Biochemist: A tyrosine near the end of a strand stands out in this site, surrounded by binder side chains. The target is a cystatin domain-containing protein from Maleae, and the design is a 66-residue minibinder.

Target: MRPHYLLALFALLVPLVSAAKGSWKPVNISDPSVVELGKWSVSEFNKDVTLTKQLVFEKLVSGGSAVFKAGKLYALLFAARNESLADSGDNYLAGAWVQWSGKKRLIAFYKHKGRKN

Starting binder: QIRIEIKSPEPSKEFTRYLEELLEMAEANDDDSFILIKLDPNNPEDIEVFREFVEFARELLEKADQ

Folding the sequences together gives this model.
Amino acid sequence: MRPHYLLALFALLVPLVSAAKGSWKPVNISDPSVVELGKWSVSEFNKDVTLTKQLVFEKLVSGGSAVFKAGKLYALLFAARNESLADSGDNYLAGAWVQWSGKKRLIAFYKHKGRKN
Amino acid sequence: QIRIEIKSPEPSKEFTRYLEELLEMAEANDDDSFILIKLDPNNPEDIEVFREFVEFARELLEKADQ
């Protein structure tokens, strides 16, 4: 519970959109290595959350990658369902940084603000 | 309610800016909203990787919403 984060978005959004456009390329959502990265991202997320929030990876929906520092940065949109719920799954977005060394870091993982229903 | 795992108690203003952009993209449910961010918000390299992720995530999700 950290109530002290502040809004500072509005002045800088336009330049950031322009700067990011040229570096990202779509991934092949059928590529086994990308699918495995998605599954890995869910596994890493599950280590940090309670039993009522455990997820099961279902399928890639889309994604992109870009060379970043000594590796690649991935943003993956995928379907996953909550193991404790019988309902259909939701879409989630994960950021993963995979270095040329093979080291992987999960950067961010969150439920996508979209319609699935 | 959104719960965020942050390594530092005092995140930088730069990190906070990108965090707010990410929050606009994330679904916020009252009961089980959860955003995991595993970065040091005061490490310049982590801020750079977070910026790049947030910028691309917005672009990716805009295409998904068409």
């Amino acid at each position: 519970m950290r109530p002290h984060y502040l809004l500072a978005l509005f002045a800088l959004l336009v330049p950031l959109v322009s700067a990011a456009k040229g570096s990202w390329k779509p991934v092949n959502i059928s590529d086994p290595s990308v699918v495995e990265l998605g599954k890995w991202s869910v596994s890493e997320f599950n280590k940090d959350v309670t039993l009522t929030k455990q997820l099961v990876f279902e399928k890639l929906v889309s994604g992109g990658s870009a060379v970043f520092k000594a590796g690649k940065l991935y943003a993956l949109l995928f379907a996953a369902r909550n193991e404790s719920l019988a309902d259909s799954g939701d879409n989630y977005l994960a950021g993963a940084w995979v270095q040329w060394s093979g080291k992987k870091r999960l950067i961010a993982f969150y439920k996508h603000k979209g319609r699935k229903n | 309610q959104i719960r965020i795992e942050i390594k530092s108690p005092e995140p930088s203003k730069e990190f906070t800016r990108y965090l707010e952009e990410l929050l606009e993209m994330a679904e916020a449910n009252d009961d089980d909203s959860f955003i995991l961010i595993k970065l040091d918000p005061n490490n310049p390299e982590d801020i750079e990787v977070f910026r790049e992720f947030v910028e691309f995530a917005r672009e990716l999700l805009e295409k998904a919403d068409q």

Structural biologist: That is target Y110. The complexes are modeled, so every structure and outcome is a prediction rather than a measurement. Each mutant is compared with the template, the best design so far, and only an improvement replaces it.

Biochemist: In the binder's loops, E5 lies near the like-charged target D48, and I37 grazes target I107 and A108. What's the outcome of E5L with I37L?

Structural biologist: No meaningful shift is predicted. L5 has no steady partner, L37 rests on target A108, and the binder shifts position. Removing the repulsion brings no evident gain here.

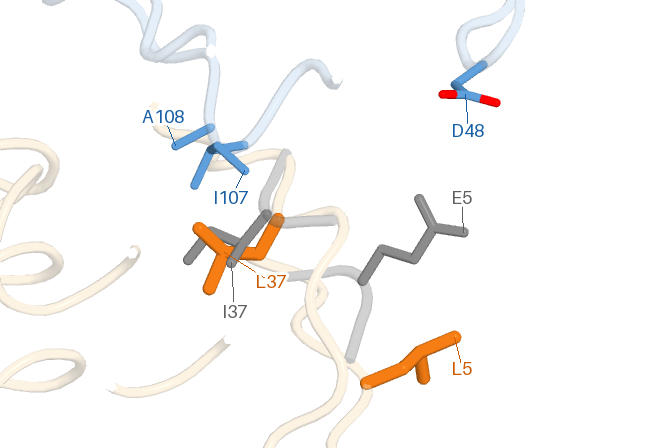
I37L and E5L with target D48, I107 and A108, showing old side chains in gray, new ones in orange and target residues in blue. In every panel, a dashed line is a polar contact in that particular model; some don't hold up in repeat predictions, and the text doesn't count them.

Biochemist: Binder R17, in the first helix, brushes target L16, while E55, in the second, brushes target A19 and A20. Should I expect R17K with E55Q to boost binding?

Structural biologist: No, expect no change. Neither new residue holds a contact, so both seem peripheral in this template.

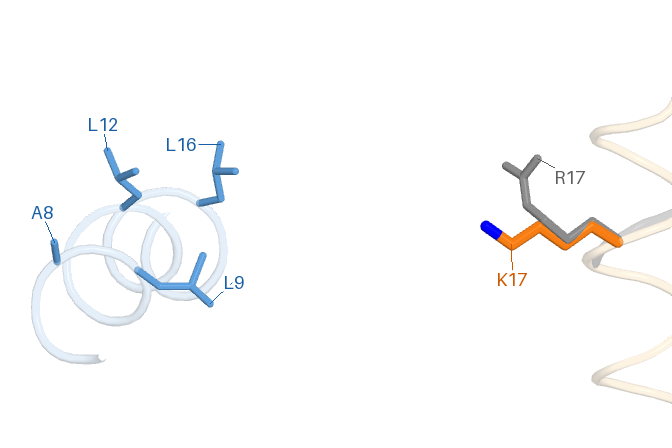
R17K with target L9, L12 and L16.

Biochemist: Binder R58, in the second helix, has no steady partner. Should I prioritize R58A?

Structural biologist: No particular reason; predicted binding is unchanged. The binder settles differently, but A58 only grazes target H4, suggesting a dispensable side chain.

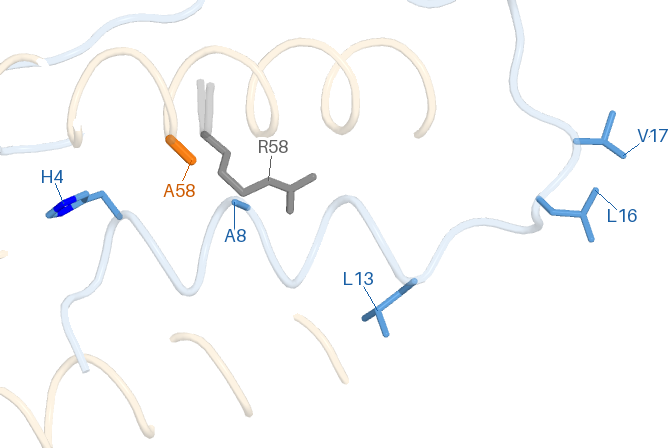
R58A with target H4, L13 and L16.

Biochemist: Binder D46, in the same helix, forms a salt bridge with target R105. Could D46E boost affinity?

Structural biologist: No, it is predicted to stay level. The longer acid keeps the bridge despite a shifted pose, so charge probably matters more than length.

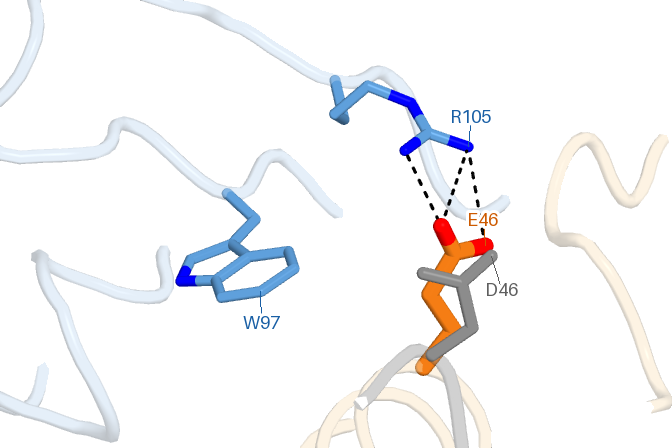
D46E with target W97 and R105.

Biochemist: In the binder's helices, E20 skims target L9 and E52 lies against target F68. Does E20V with E52Q leave binding unchanged?

Structural biologist: Yes, in the prediction. V20 finds no partner, and Q52 still meets target F68, plausibly because glutamine matches glutamate's length.

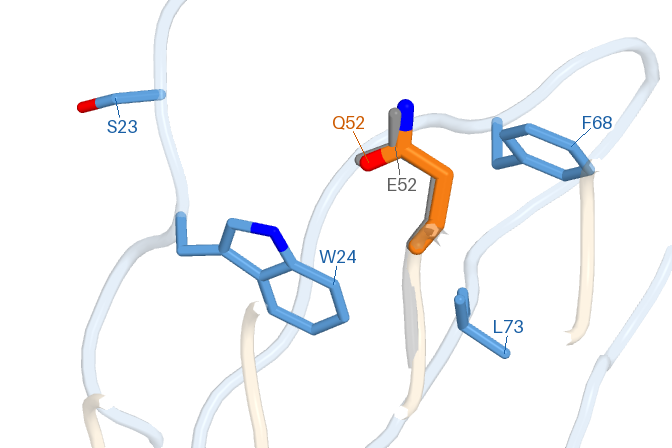
E52Q with target W24, F68 and L73.

Biochemist: In the second helix, binder V49 contacts target F68, L73, W97 and I107, while A64 hardly reaches target L77. What comes of V49A with A64Y?

Structural biologist: A predicted improvement, and a new template. A49 keeps those partners except I107. Y64 lies against target V61, L77 and H112 and hydrogen-bonds to N91. The ring probably helps by covering more surface, though this mutant cannot separate the substitutions.

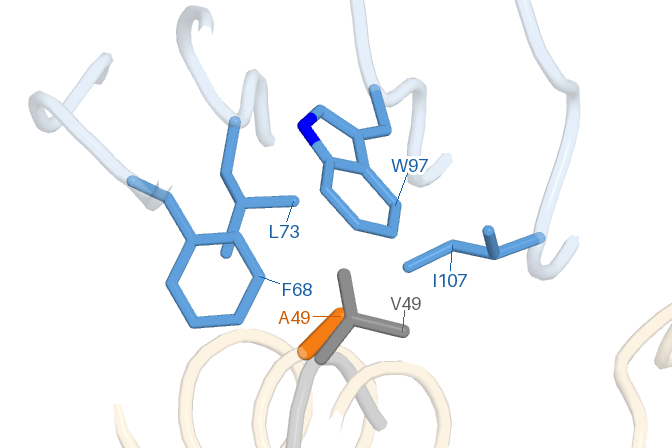
V49A with target F68, L73, W97 and I107.

Biochemist: Binder I37 still grazes target I107 and A108, and D65, at the second helix's end, hydrogen-bonds to target H112. Should I expect a boost from I37F with D65P?

Structural biologist: No, expect a decline. F37 meets target A108, but P65 loses the hydrogen bond, as do binder Y64 with target N91 and binder K38 with target I107. Proline may distort the helix end, or phenylalanine may displace the loop.

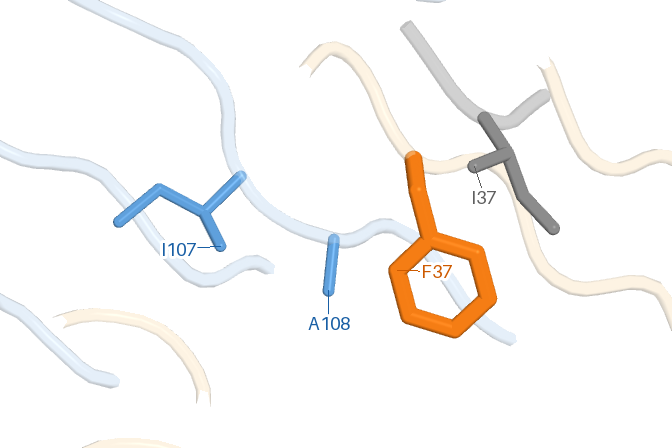
I37F with target I107 and A108.

Biochemist: Binder E52 now hydrogen-bonds to target W24 and lies against F68 and L73. Is E52D worth prioritizing?

Structural biologist: No, predicted binding falls. D52 scarcely reaches those residues, probably because aspartate is one carbon shorter.

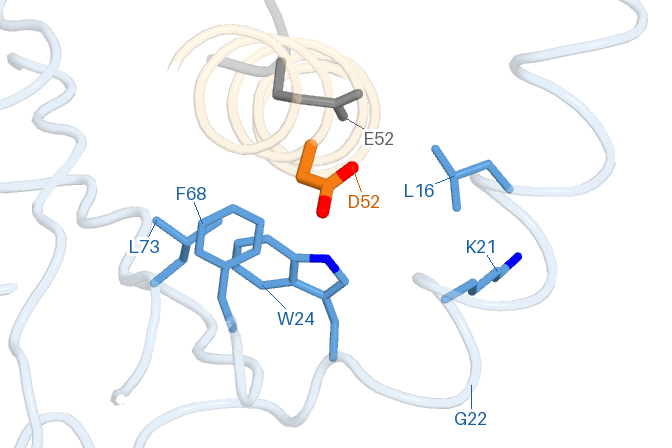
E52D with target W24, F68 and L73.

Biochemist: Binder loop residue L36 touches target F45 and D48 and pairs backbones with F109. Binder A49 touches target F68, L73 and W97. Could L36W with A49Q boost affinity?

Structural biologist: No, a reduction is predicted. W36 adds packing against target F109, and Q49 trades target L73 for I107 and a hydrogen bond to R105. These contacts don't explain the loss, though burying a polar amide could be costly.

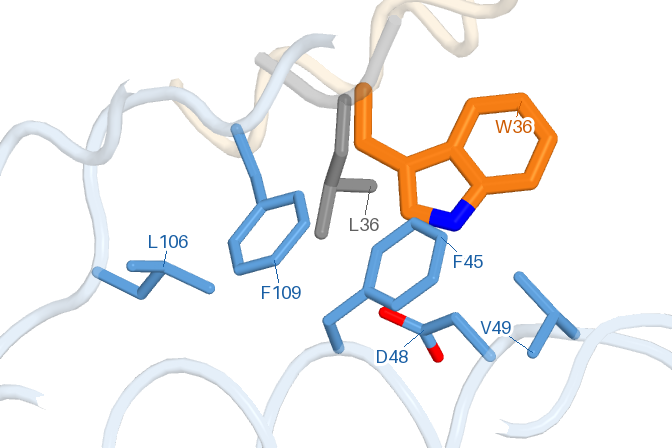
L36W with target F45, D48 and F109.

Biochemist: Binder loop residue K38 forms a salt bridge with target D48. Binder F53, in the second helix, covers the target's sheet around A75, G95 and Y110. Does K38D with F53L leave binding unchanged?

Structural biologist: Yes, as modeled. D38 loses the bridge but keeps its backbone bond to target I107. L53 reaches target W24 and L73 as the binder shifts, so repacking may compensate.

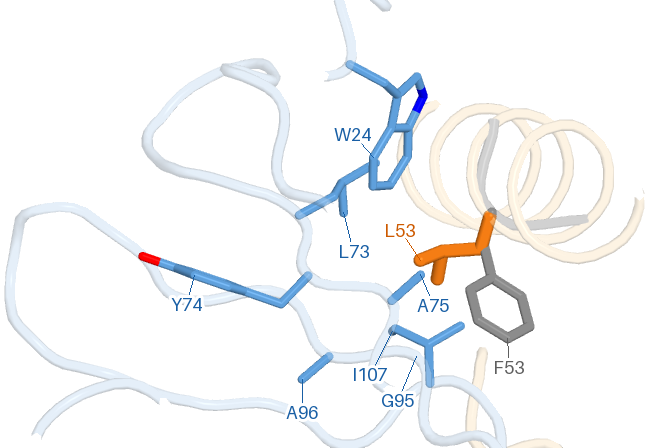
F53L with target W24, L73, A75 and G95.

Biochemist: Binder loop residue F34 rests on target F45 and K53. What's the outcome of F34Y?

Structural biologist: A predicted improvement, so it joins the template. Y34 keeps both partners and adds target V49. Its hydroxyl may suit this partly polar edge, though no new hydrogen bond appears.

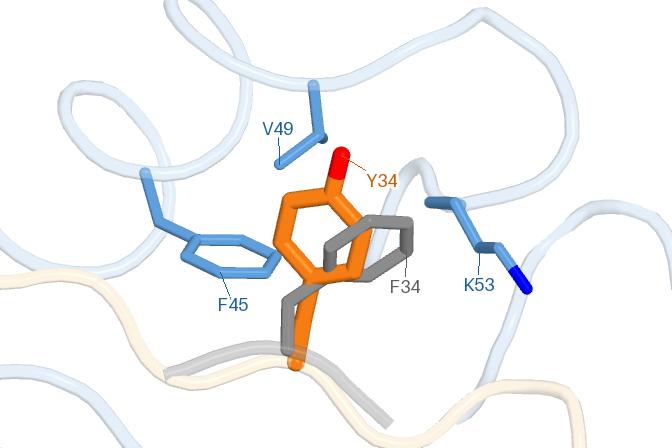
F34Y with target F45, V49 and K53.

Biochemist: Binder loop residue E27 lies against target K111 and pairs backbones with it, while binder E52 still bonds to target W24. Should I expect E27D with E52D to help?

Structural biologist: No, expect no change. D27 adds a salt bridge to target K111 and touches K113, while D52 again falls short. Their effects may cancel.

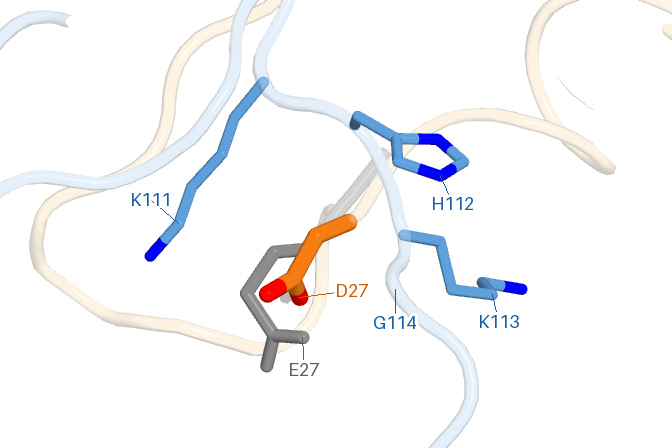
E27D with target K111 and K113.

Biochemist: Binder E27 still meets target K111, and Y64 contacts target V61, L77, R115 and N91. Should I prioritize E27D with Y64A?

Structural biologist: No, predicted binding falls. D27 makes its bridge again, but A64 only skims target L77, and binder D65 loses its bond to target H112. Losing the tyrosine is the likely cause.

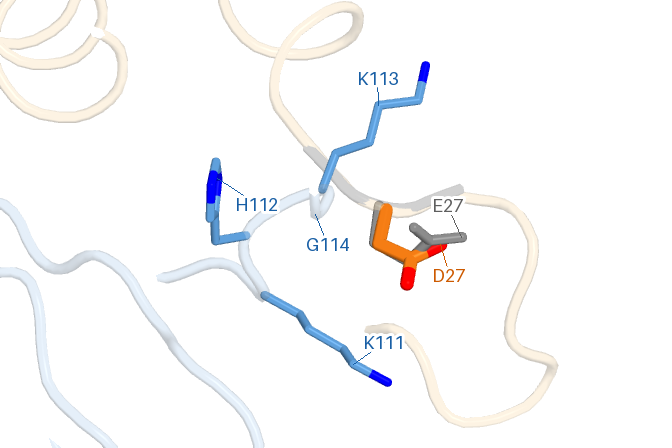
E27D with target K111, H112 and K113.

Biochemist: Binder Y34 touches target F45, V49 and K53, loop residue L39 grazes target R105 and I107, and F50, in the second helix, has no steady partner. Could Y34W, L39I and F50M boost affinity?

Structural biologist: No, they are predicted to reduce it. I39 meets target I107, and M50 finds no partner. W34 keeps target F45 but moves toward Y92 and F109 through K111, and the shifted binder loses first-helix contacts. The larger ring may be responsible, but it isn't isolated.

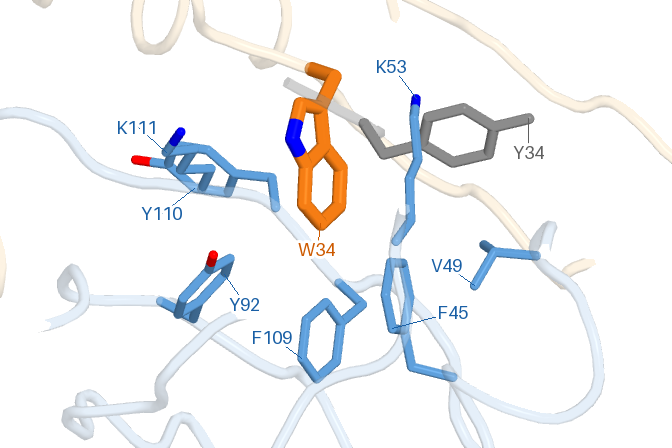
Y34W with target F45, Y92, F109 and K111.

Biochemist: In the second helix, binder F56 covers target W24, G64 and A75, and L61 touches target L77, L93 and H112. Do F56E and L61V, with E27D beside target K111, leave binding unchanged?

Structural biologist: No, predicted binding goes up, and all three enter the template. D27 bridges to target K111, E56 keeps target W24 and A75, and binder V61 keeps target L93 and H112. The bridge plausibly contributes, but no substitution can take sole credit.

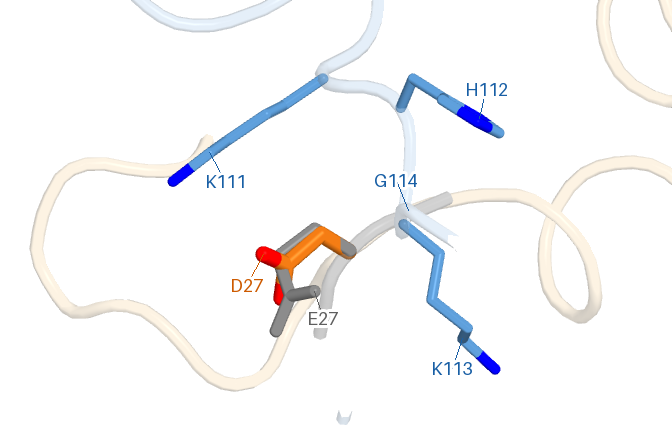
E27D with target K111 through G114.

Biochemist: In the binder's helices, L22 touches target Y110, R51 has no steady partner, and L60 sits over target G63 and A75. What's the outcome of L22F, R51Y and L60W?

Structural biologist: A large predicted reduction. F22 adds target A108, Y51 stays free, and W60 leaves target A75 to lie over P26, G63 and G64. Binder D27 loses its bridge. The added bulk may stop the helices from seating properly.

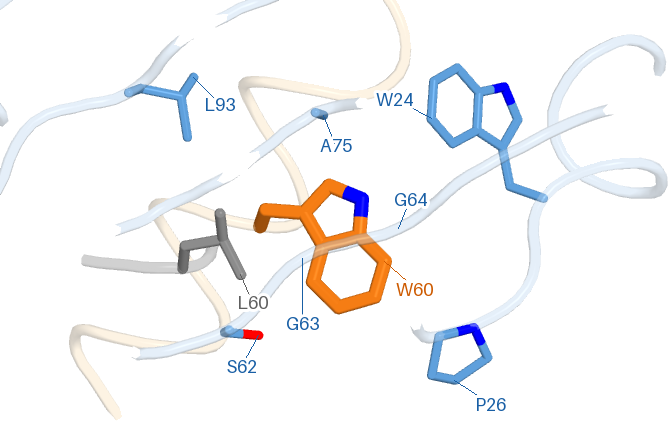
L60W with target P26, G63, G64 and A75.

Biochemist: Binder loop residue R3 hydrogen-bonds to the backbone of target D48, and L39 still grazes target R105 and I107. Should I expect R3F with L39I to boost binding?

Structural biologist: Yes, a boost is predicted, and both are kept. F3 has no steady contact, I39 rests on target I107, and binder E5 no longer sits near target D48. Better packing or less repulsion could explain it, though neither change brings a gain in the earlier combinations.

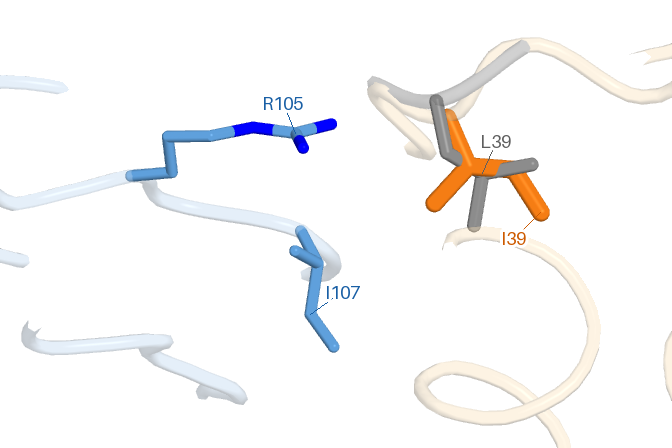
L39I with target R105 and I107.

Biochemist: Which design is best overall?

Structural biologist: That last mutant, predicted to be far better than the start. It carries R3F, E27D, F34Y, L39I, V49A, F56E, L61V and A64Y.

Final binder: QIFIEIKSPEPSKEFTRYLEELLEMADANDDDSYILIKIDPNNPEDIEAFREFVEEARELVEKYDQ

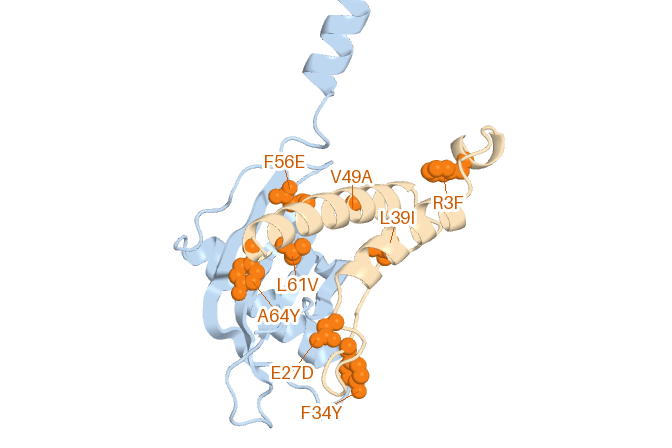
The final complex, with the target pale blue, the binder pale orange and the substituted side chains as orange spheres.

Biochemist: So what does this target want from a binder?

Structural biologist: The predictions favor a helix lying across the target's sheet and a loop running along its edge. Binder D27, L36 and K38 pair backbones with target K111, F109 and I107, while binder L22, M25, A26 and I35 surround target Y110. In that loop, tyrosine at 34 has the clearest support. Aspartate at 27 and isoleucine at 39 are favored only in combinations.

Along the binder's second helix, the models favor a small nonpolar residue at 49, hydrophobic residues at 53, 60 and 61, and tyrosine at 64. Either acid serves at 46, and 52 appears to need the reach of glutamate or glutamine.

They argue against shortening 52 or removing the ring at 64. Tryptophan at 34, 36 or 60, glutamine at 49 and proline at 65 also deserve caution, though each appears only alongside other substitutions.